Engineer: The target is the THUMP domain of a probable tRNA sulfurtransferase from Clostridium botulinum: NESIKRLSNVFGVSEVAVVDVVEIDMDSIKKSSLEKLIEAEGKTFKVSTNRANKNFEGNSTDISRDIGAYILSNYNDEMNVDVKTPDILINVEIRNKNAYVWSNK

The starting nanobody, numbered sequentially like the target, is: EVQLVESGGGLVQPGGSLRLSCAASGRILKYYPTAWYRQAPGKGRELVAGITTDGSTNYADSVKGRFTISRDNAKNTLYLQMNSLRPEDTAVYYCVAVRLGVTSPDLYSESNIRYWGQGTLVTVSS

Predicted starting complex, target first:
């Protein structure tokens, strides 16, 4: 499940991030998202989901909320959601074969 | 970024002692099971000792009674106290963290290791 991938700048910016590649199920996505939050430094976070696999159940907003709730239930230090200026942005992309999880901040 | 940085390795005579330290970044020790792995020259990597977040320890048979894993959560540091060292303990020692969600007797299996340190060399020789 661990991999180092360079997230190519799709449209004009080159980035390097450590991306988790996980199975396309909510349990795997939630655990990986929590791991990315544990790795980062900050007191606020937001989850942003892109559901490229339209057969995956749920809309992007509900998926992000469920992941956020999981994080808050399993992270026992000071942590709050901030949708405008989070310290930590957890990105989730759900594709046909795998889901991808990474943190930009 | 996650970092696991080992120190304390060196050259020691048989029967001697060393203490290895692993400085962990962030909140790794609070949330992840951690362990020491080693790799002797020309051999595969093997588990030496592990410790869970609630403090339960596990040791390879070859080191029981001689090595002690411990941690200091305030310093975010994992330790390995190595006593009665033997030439066969010569290896690069790695600090490791196990991915979340593993609950089986396979907790410390190599395939479940999420983070590896760079390693510190221990040489036991006259």

Analyst: Every structure and binding effect discussed here is predicted by computation rather than measured.

Engineer: What does Val102→Ala in the binder's CDR3 do?

Analyst: Predicted affinity is essentially unchanged. Neither side chain makes lasting contact with the target, and the starting design remains our baseline.

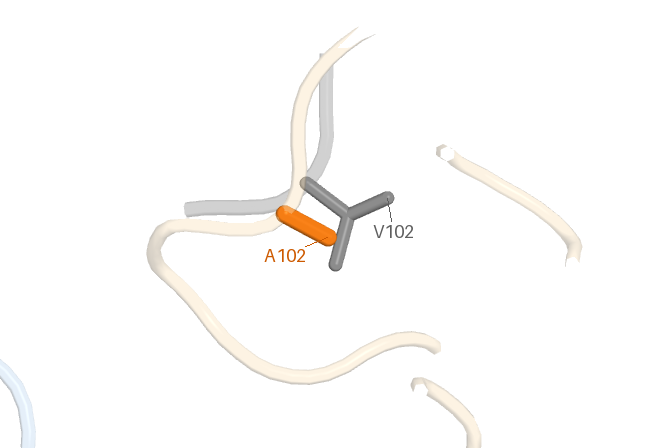
Val102→Ala, with the old side chain gray and the new one orange; target residues, blue in close-ups, are too distant to appear. In every panel, a dashed line is a polar contact in that particular model; the text counts only contacts that most of the models share.

Engineer: And Tyr32→Arg with Pro33→Gly, in CDR1?

Analyst: Predicted affinity decreases sharply, and no reliable complex emerges. Tyr32 rests against target Glu35 and Ile38, while Pro33 has no consistent partner. Losing the ring or loosening the loop could each contribute.

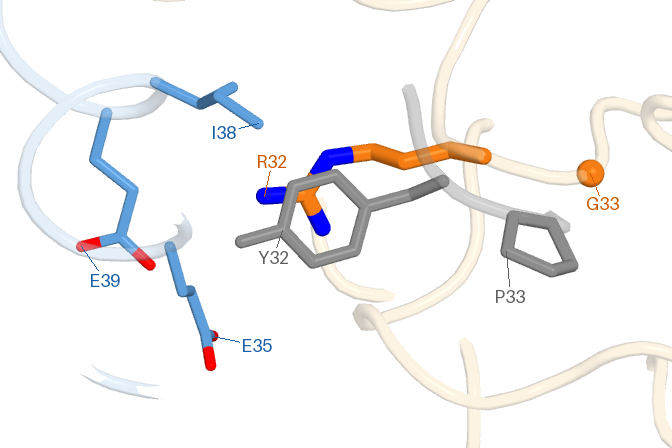
Tyr32→Arg and Pro33→Gly beside target Glu35, Ile38 and Glu39.

Engineer: What about Arg114→Tyr in CDR3?

Analyst: It is predicted to impair binding. Arg114 forms salt bridges with target Asp20, Glu35 and Glu39. Neutral tyrosine cannot replace them, which is the likely cause, although this candidate's placement is uncertain.

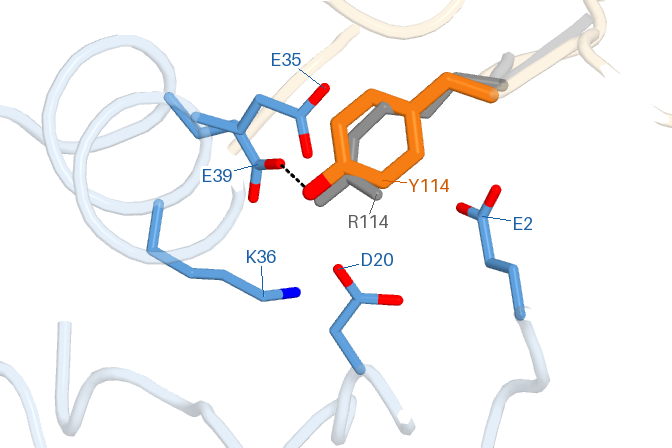
Arg114→Tyr among target Asp20, Glu35, Lys36 and Glu39.

Engineer: Next door, Ile113→Leu?

Analyst: Predicted affinity holds about level. Neither isomer engages the target consistently, and the baseline stays.

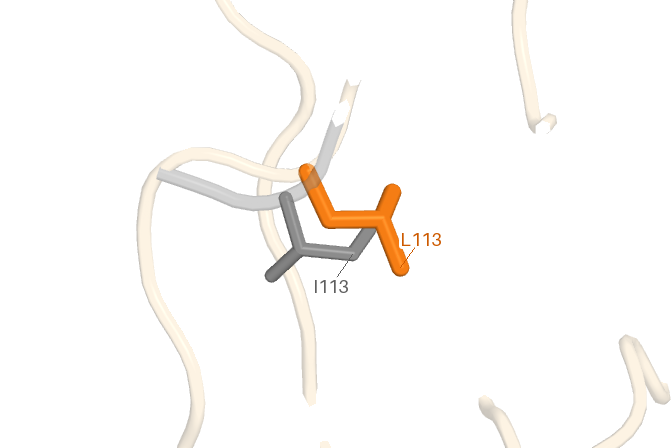
Ile113→Leu, with no target residue near enough to draw.

Engineer: How does Tyr32→Glu with Gly101→Tyr fare?

Analyst: Predicted affinity decreases, with no dependable pose. Glutamate would put negative charge beside target Glu35, and tyrosine adds bulk where Gly101 only grazes target Lys31. Either might be responsible.

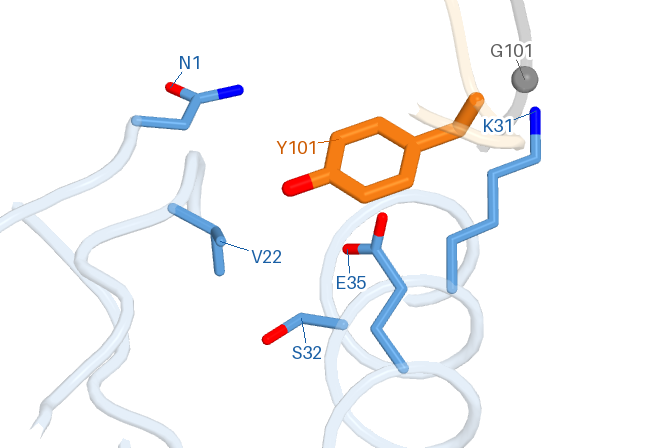
Gly101→Tyr laid onto the baseline pose, near target Lys31, Ser32 and Glu35.

Engineer: Take Tyr31→Val together with Arg114→Asn.

Analyst: The pair is predicted to impair binding severely, leaving the pose unresolved. Binder Tyr31 lies against target Ile38 and Tyr75, and hydrogen-bonds to Asp77 and the Asn76 backbone. Valine cannot make those bonds, and asparagine lacks arginine's charge, so the blame cannot be apportioned.

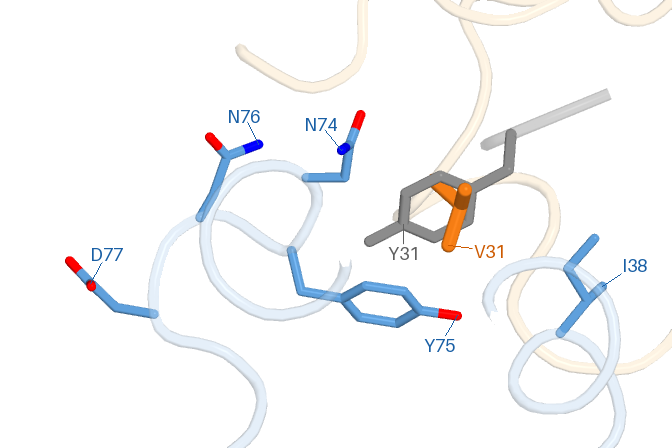
Tyr31→Val with target Ile38, Tyr75, Asn76 and Asp77.

Engineer: What happens with Lys30→Tyr and Val102→Ala?

Analyst: Predicted affinity increases, and both mutations enter the baseline. Position 30 trades a salt bridge with target Asp77 for packing against Asn76. Binder Arg27 gains a hydrogen bond to that asparagine's backbone, binder Leu100 reaches target Lys31, and binder Tyr31 loses its bond to Asp77. Since Val102→Ala alone is neutral, Lys30→Tyr probably drives the gain.

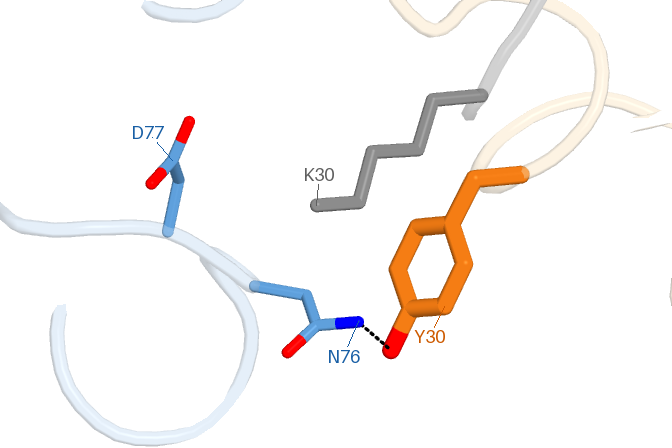
Lys30→Tyr beside target Asn76 and Asp77.

Engineer: On that baseline, Asn58→Asp in CDR2 and Leu100→Val in CDR3?

Analyst: Together they are predicted to impair binding. Position 58 has no regular target partner either way. Val100 keeps the backbone hydrogen bond to target Glu35 but falls short of Leu34, and binder Arg27 loses its bond to target Asn76. Reduced hydrophobic contact is a plausible cause, though it is not isolated here.

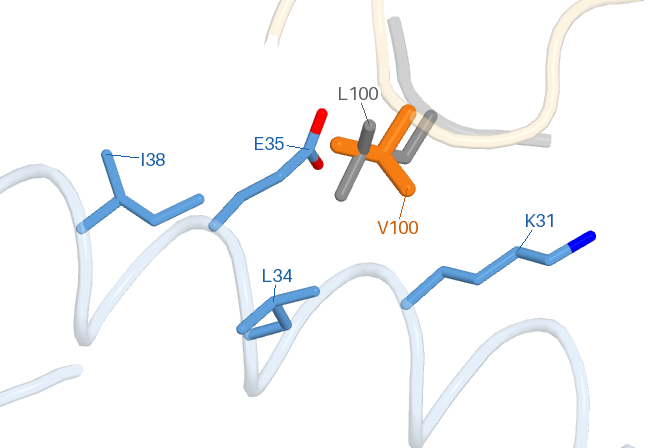
Leu100→Val against target Lys31, Leu34, Glu35 and Ile38.

Engineer: Suppose the candidate carries Tyr30→Val and Tyr31→Val.

Analyst: Predicted affinity hardly moves, so the baseline stands. Both positions let go of target Asn76, and Val31 keeps only target Ile38. Binder Arg27 picks up target Tyr75 and shifts its hydrogen bond to the Asn74 backbone, perhaps compensating. Neither ring appears indispensable.

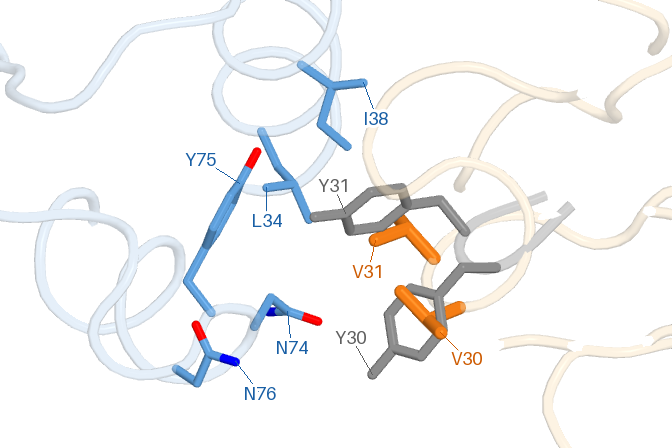
Tyr30→Val and Tyr31→Val near target Ile38, Asn74, Tyr75 and Asn76.

Engineer: And Tyr31→Leu alone?

Analyst: It is predicted to improve binding and joins the baseline. The local contacts do not explain this: leucine only brushes target Ile38, Asn74 and Tyr75, and binder positions 27, 30 and 31 all lose target Asn76. However, binder Glu1 gains backbone-to-backbone hydrogen bonds with target Ile38 and Ala40, despite approaching the negative Glu41. The nanobody may be settling differently.

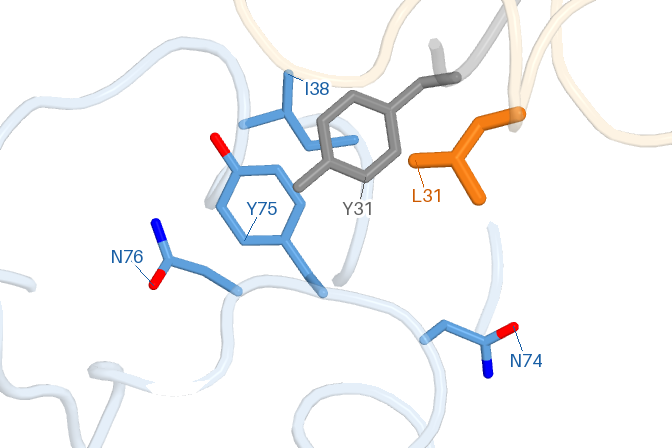
Tyr31→Leu with target Ile38, Asn74, Tyr75 and Asn76.

Engineer: From there, what does Tyr32→Lys do?

Analyst: Predicted affinity decreases. Lysine forms a salt bridge with target Glu35 but gives up tyrosine's hydrogen bond to it and the packing against Glu35 and Ile38. Binder Glu1 moves its backbone bonding to target Glu39, and binder Tyr115 gains a bond to Glu35. Complementary charge seems a poor substitute for the ring.

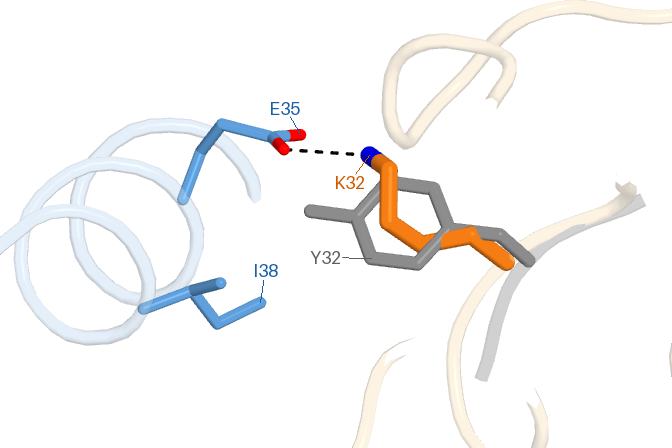
Tyr32→Lys beside target Glu35 and Ile38.

Engineer: How about Leu100→Asn with Arg114→Asp?

Analyst: Predicted affinity decreases steeply, and the binder cannot be placed reliably. In the baseline, Arg114 pairs with target Glu2 as well as Asp20, Glu35 and Glu39, an acidic cluster that should repel aspartate. Asparagine also puts a polar group where leucine meets target Leu34. Both could hurt.

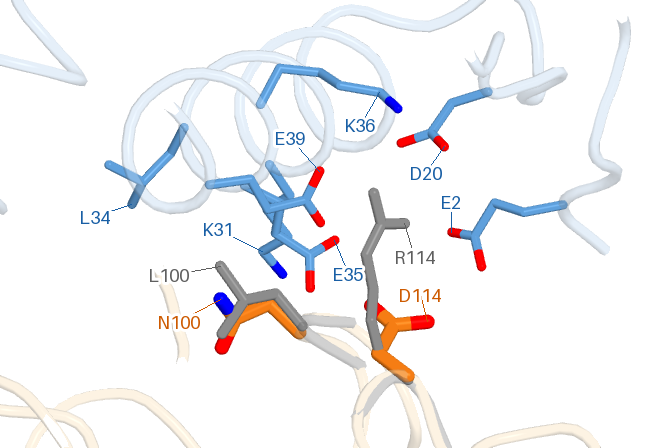
Leu100→Asn and Arg114→Asp laid onto the baseline pose, near target Asp20, Leu34, Glu35 and Glu39.

Engineer: And Gly101→Gln with Arg114→Tyr?

Analyst: This candidate is predicted to impair binding greatly and yields no trustworthy complex. Tyrosine again cannot supply the salt bridges. The drop exceeds that for Arg114→Tyr alone, so glutamine may add crowding near target Lys31, but the baselines differ.

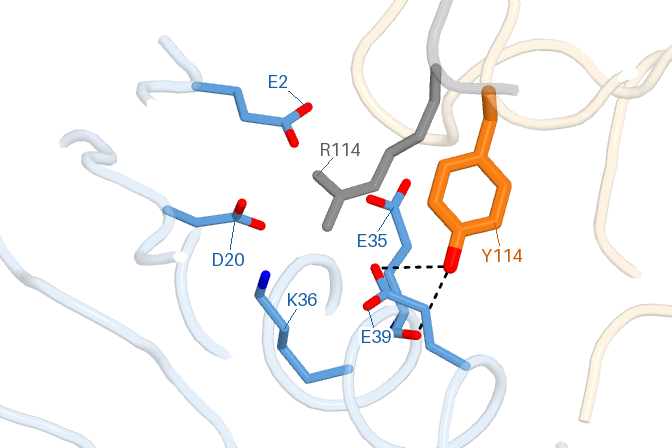
Arg114→Tyr with target Glu2, Asp20, Glu35 and Glu39.

Engineer: What comes of Arg27→Phe plus Leu100→Arg?

Analyst: A large decrease in predicted affinity, with the pose uncertain. Arg27 leans on target Tyr75, while Leu100 lies along the target helix at Lys31, Leu34 and Glu35. A positive charge beside that lysine and leucine looks unfavorable, though the phenylalanine may contribute too.

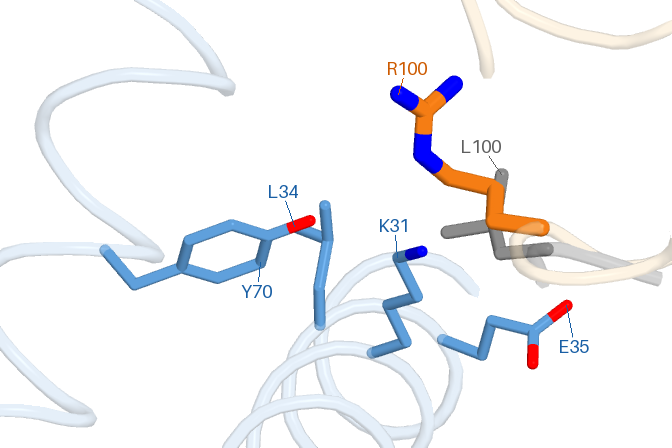
Leu100→Arg laid onto the baseline pose, by target Lys31, Leu34, Glu35 and Tyr70.

Engineer: Consider Tyr32→Phe and Leu100→Ile.

Analyst: They are predicted to impair binding. Both keep their packing partners, but phenylalanine lacks the hydroxyl that hydrogen-bonds to target Glu35. That loss may matter, or isoleucine's earlier branching may fit the helix less well.

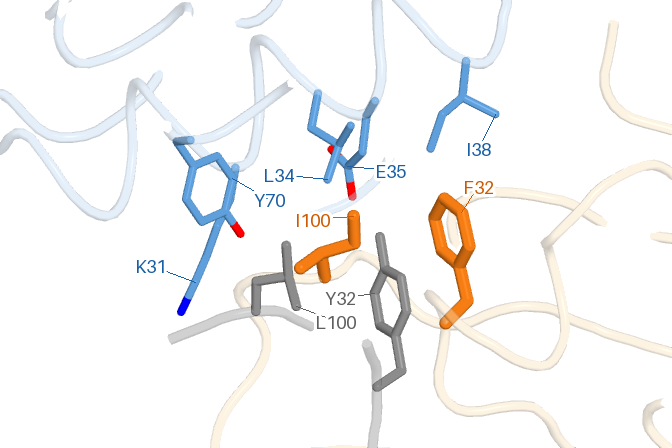
Tyr32→Phe and Leu100→Ile against target Lys31, Leu34, Glu35 and Ile38.

Engineer: What about Arg27→Asn with Pro33→Ala?

Analyst: Predicted affinity increases, and both are carried forward. Asn27 stays against target Tyr75 and adds a hydrogen bond to the Asn76 backbone, while binder Tyr30 regains its packing on Asn76. Ala33, like proline, makes no lasting contact but could alter the loop's shape, so neither mutation earns sole credit.

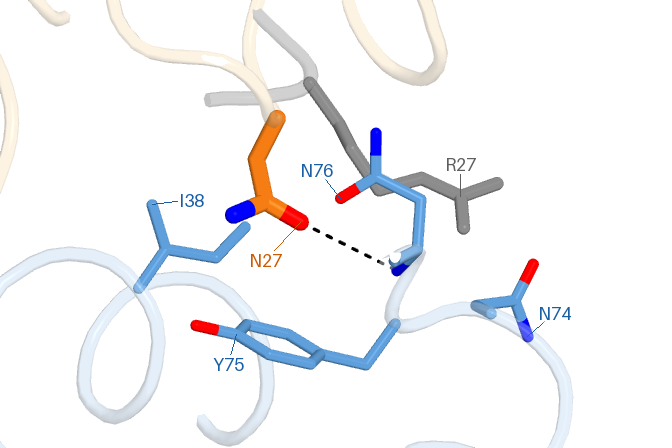
Arg27→Asn near target Ile38, Asn74, Tyr75 and Asn76.

Engineer: Which candidate ranks highest overall?

Analyst: That one, combining Arg27→Asn, Lys30→Tyr, Tyr31→Leu, Pro33→Ala and Val102→Ala. Predicted affinity increases greatly over the start, with moderate confidence in the modelled interface. Its sequence is: EVQLVESGGGLVQPGGSLRLSCAASGNILYLYATAWYRQAPGKGRELVAGITTDGSTNYADSVKGRFTISRDNAKNTLYLQMNSLRPEDTAVYYCVAVRLGATSPDLYSESNIRYWGQGTLVTVSS

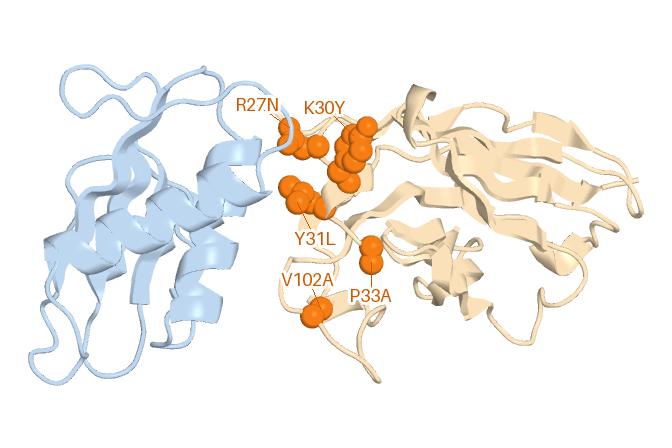
The final complex, with the target pale blue, the binder pale orange and side chains that differ from the start as orange spheres.

Engineer: So what does this target want from a binder?

Analyst: The predictions favor a firm hold on the target helix around Glu35. That means arginine at binder position 114 for the acidic cluster, tyrosine at 32 for packing plus a hydrogen bond, and leucine at 100 to reach target Leu34. Framework residues Glu1, Val2 and Tyr115 add contacts around target Ile38 to Ala40, though no candidate varies them.

The rest of CDR1 is more adaptable: the predictions favor leucine over tyrosine at 31, probably tyrosine over lysine at 30, and asparagine at 27 together with alanine at 33. They disfavor losing the positive charge at 114 or placing a charge at 32. Shorter, polar or differently branched side chains at 100, and bulk at 101, also look best avoided, although that evidence comes only from paired mutations.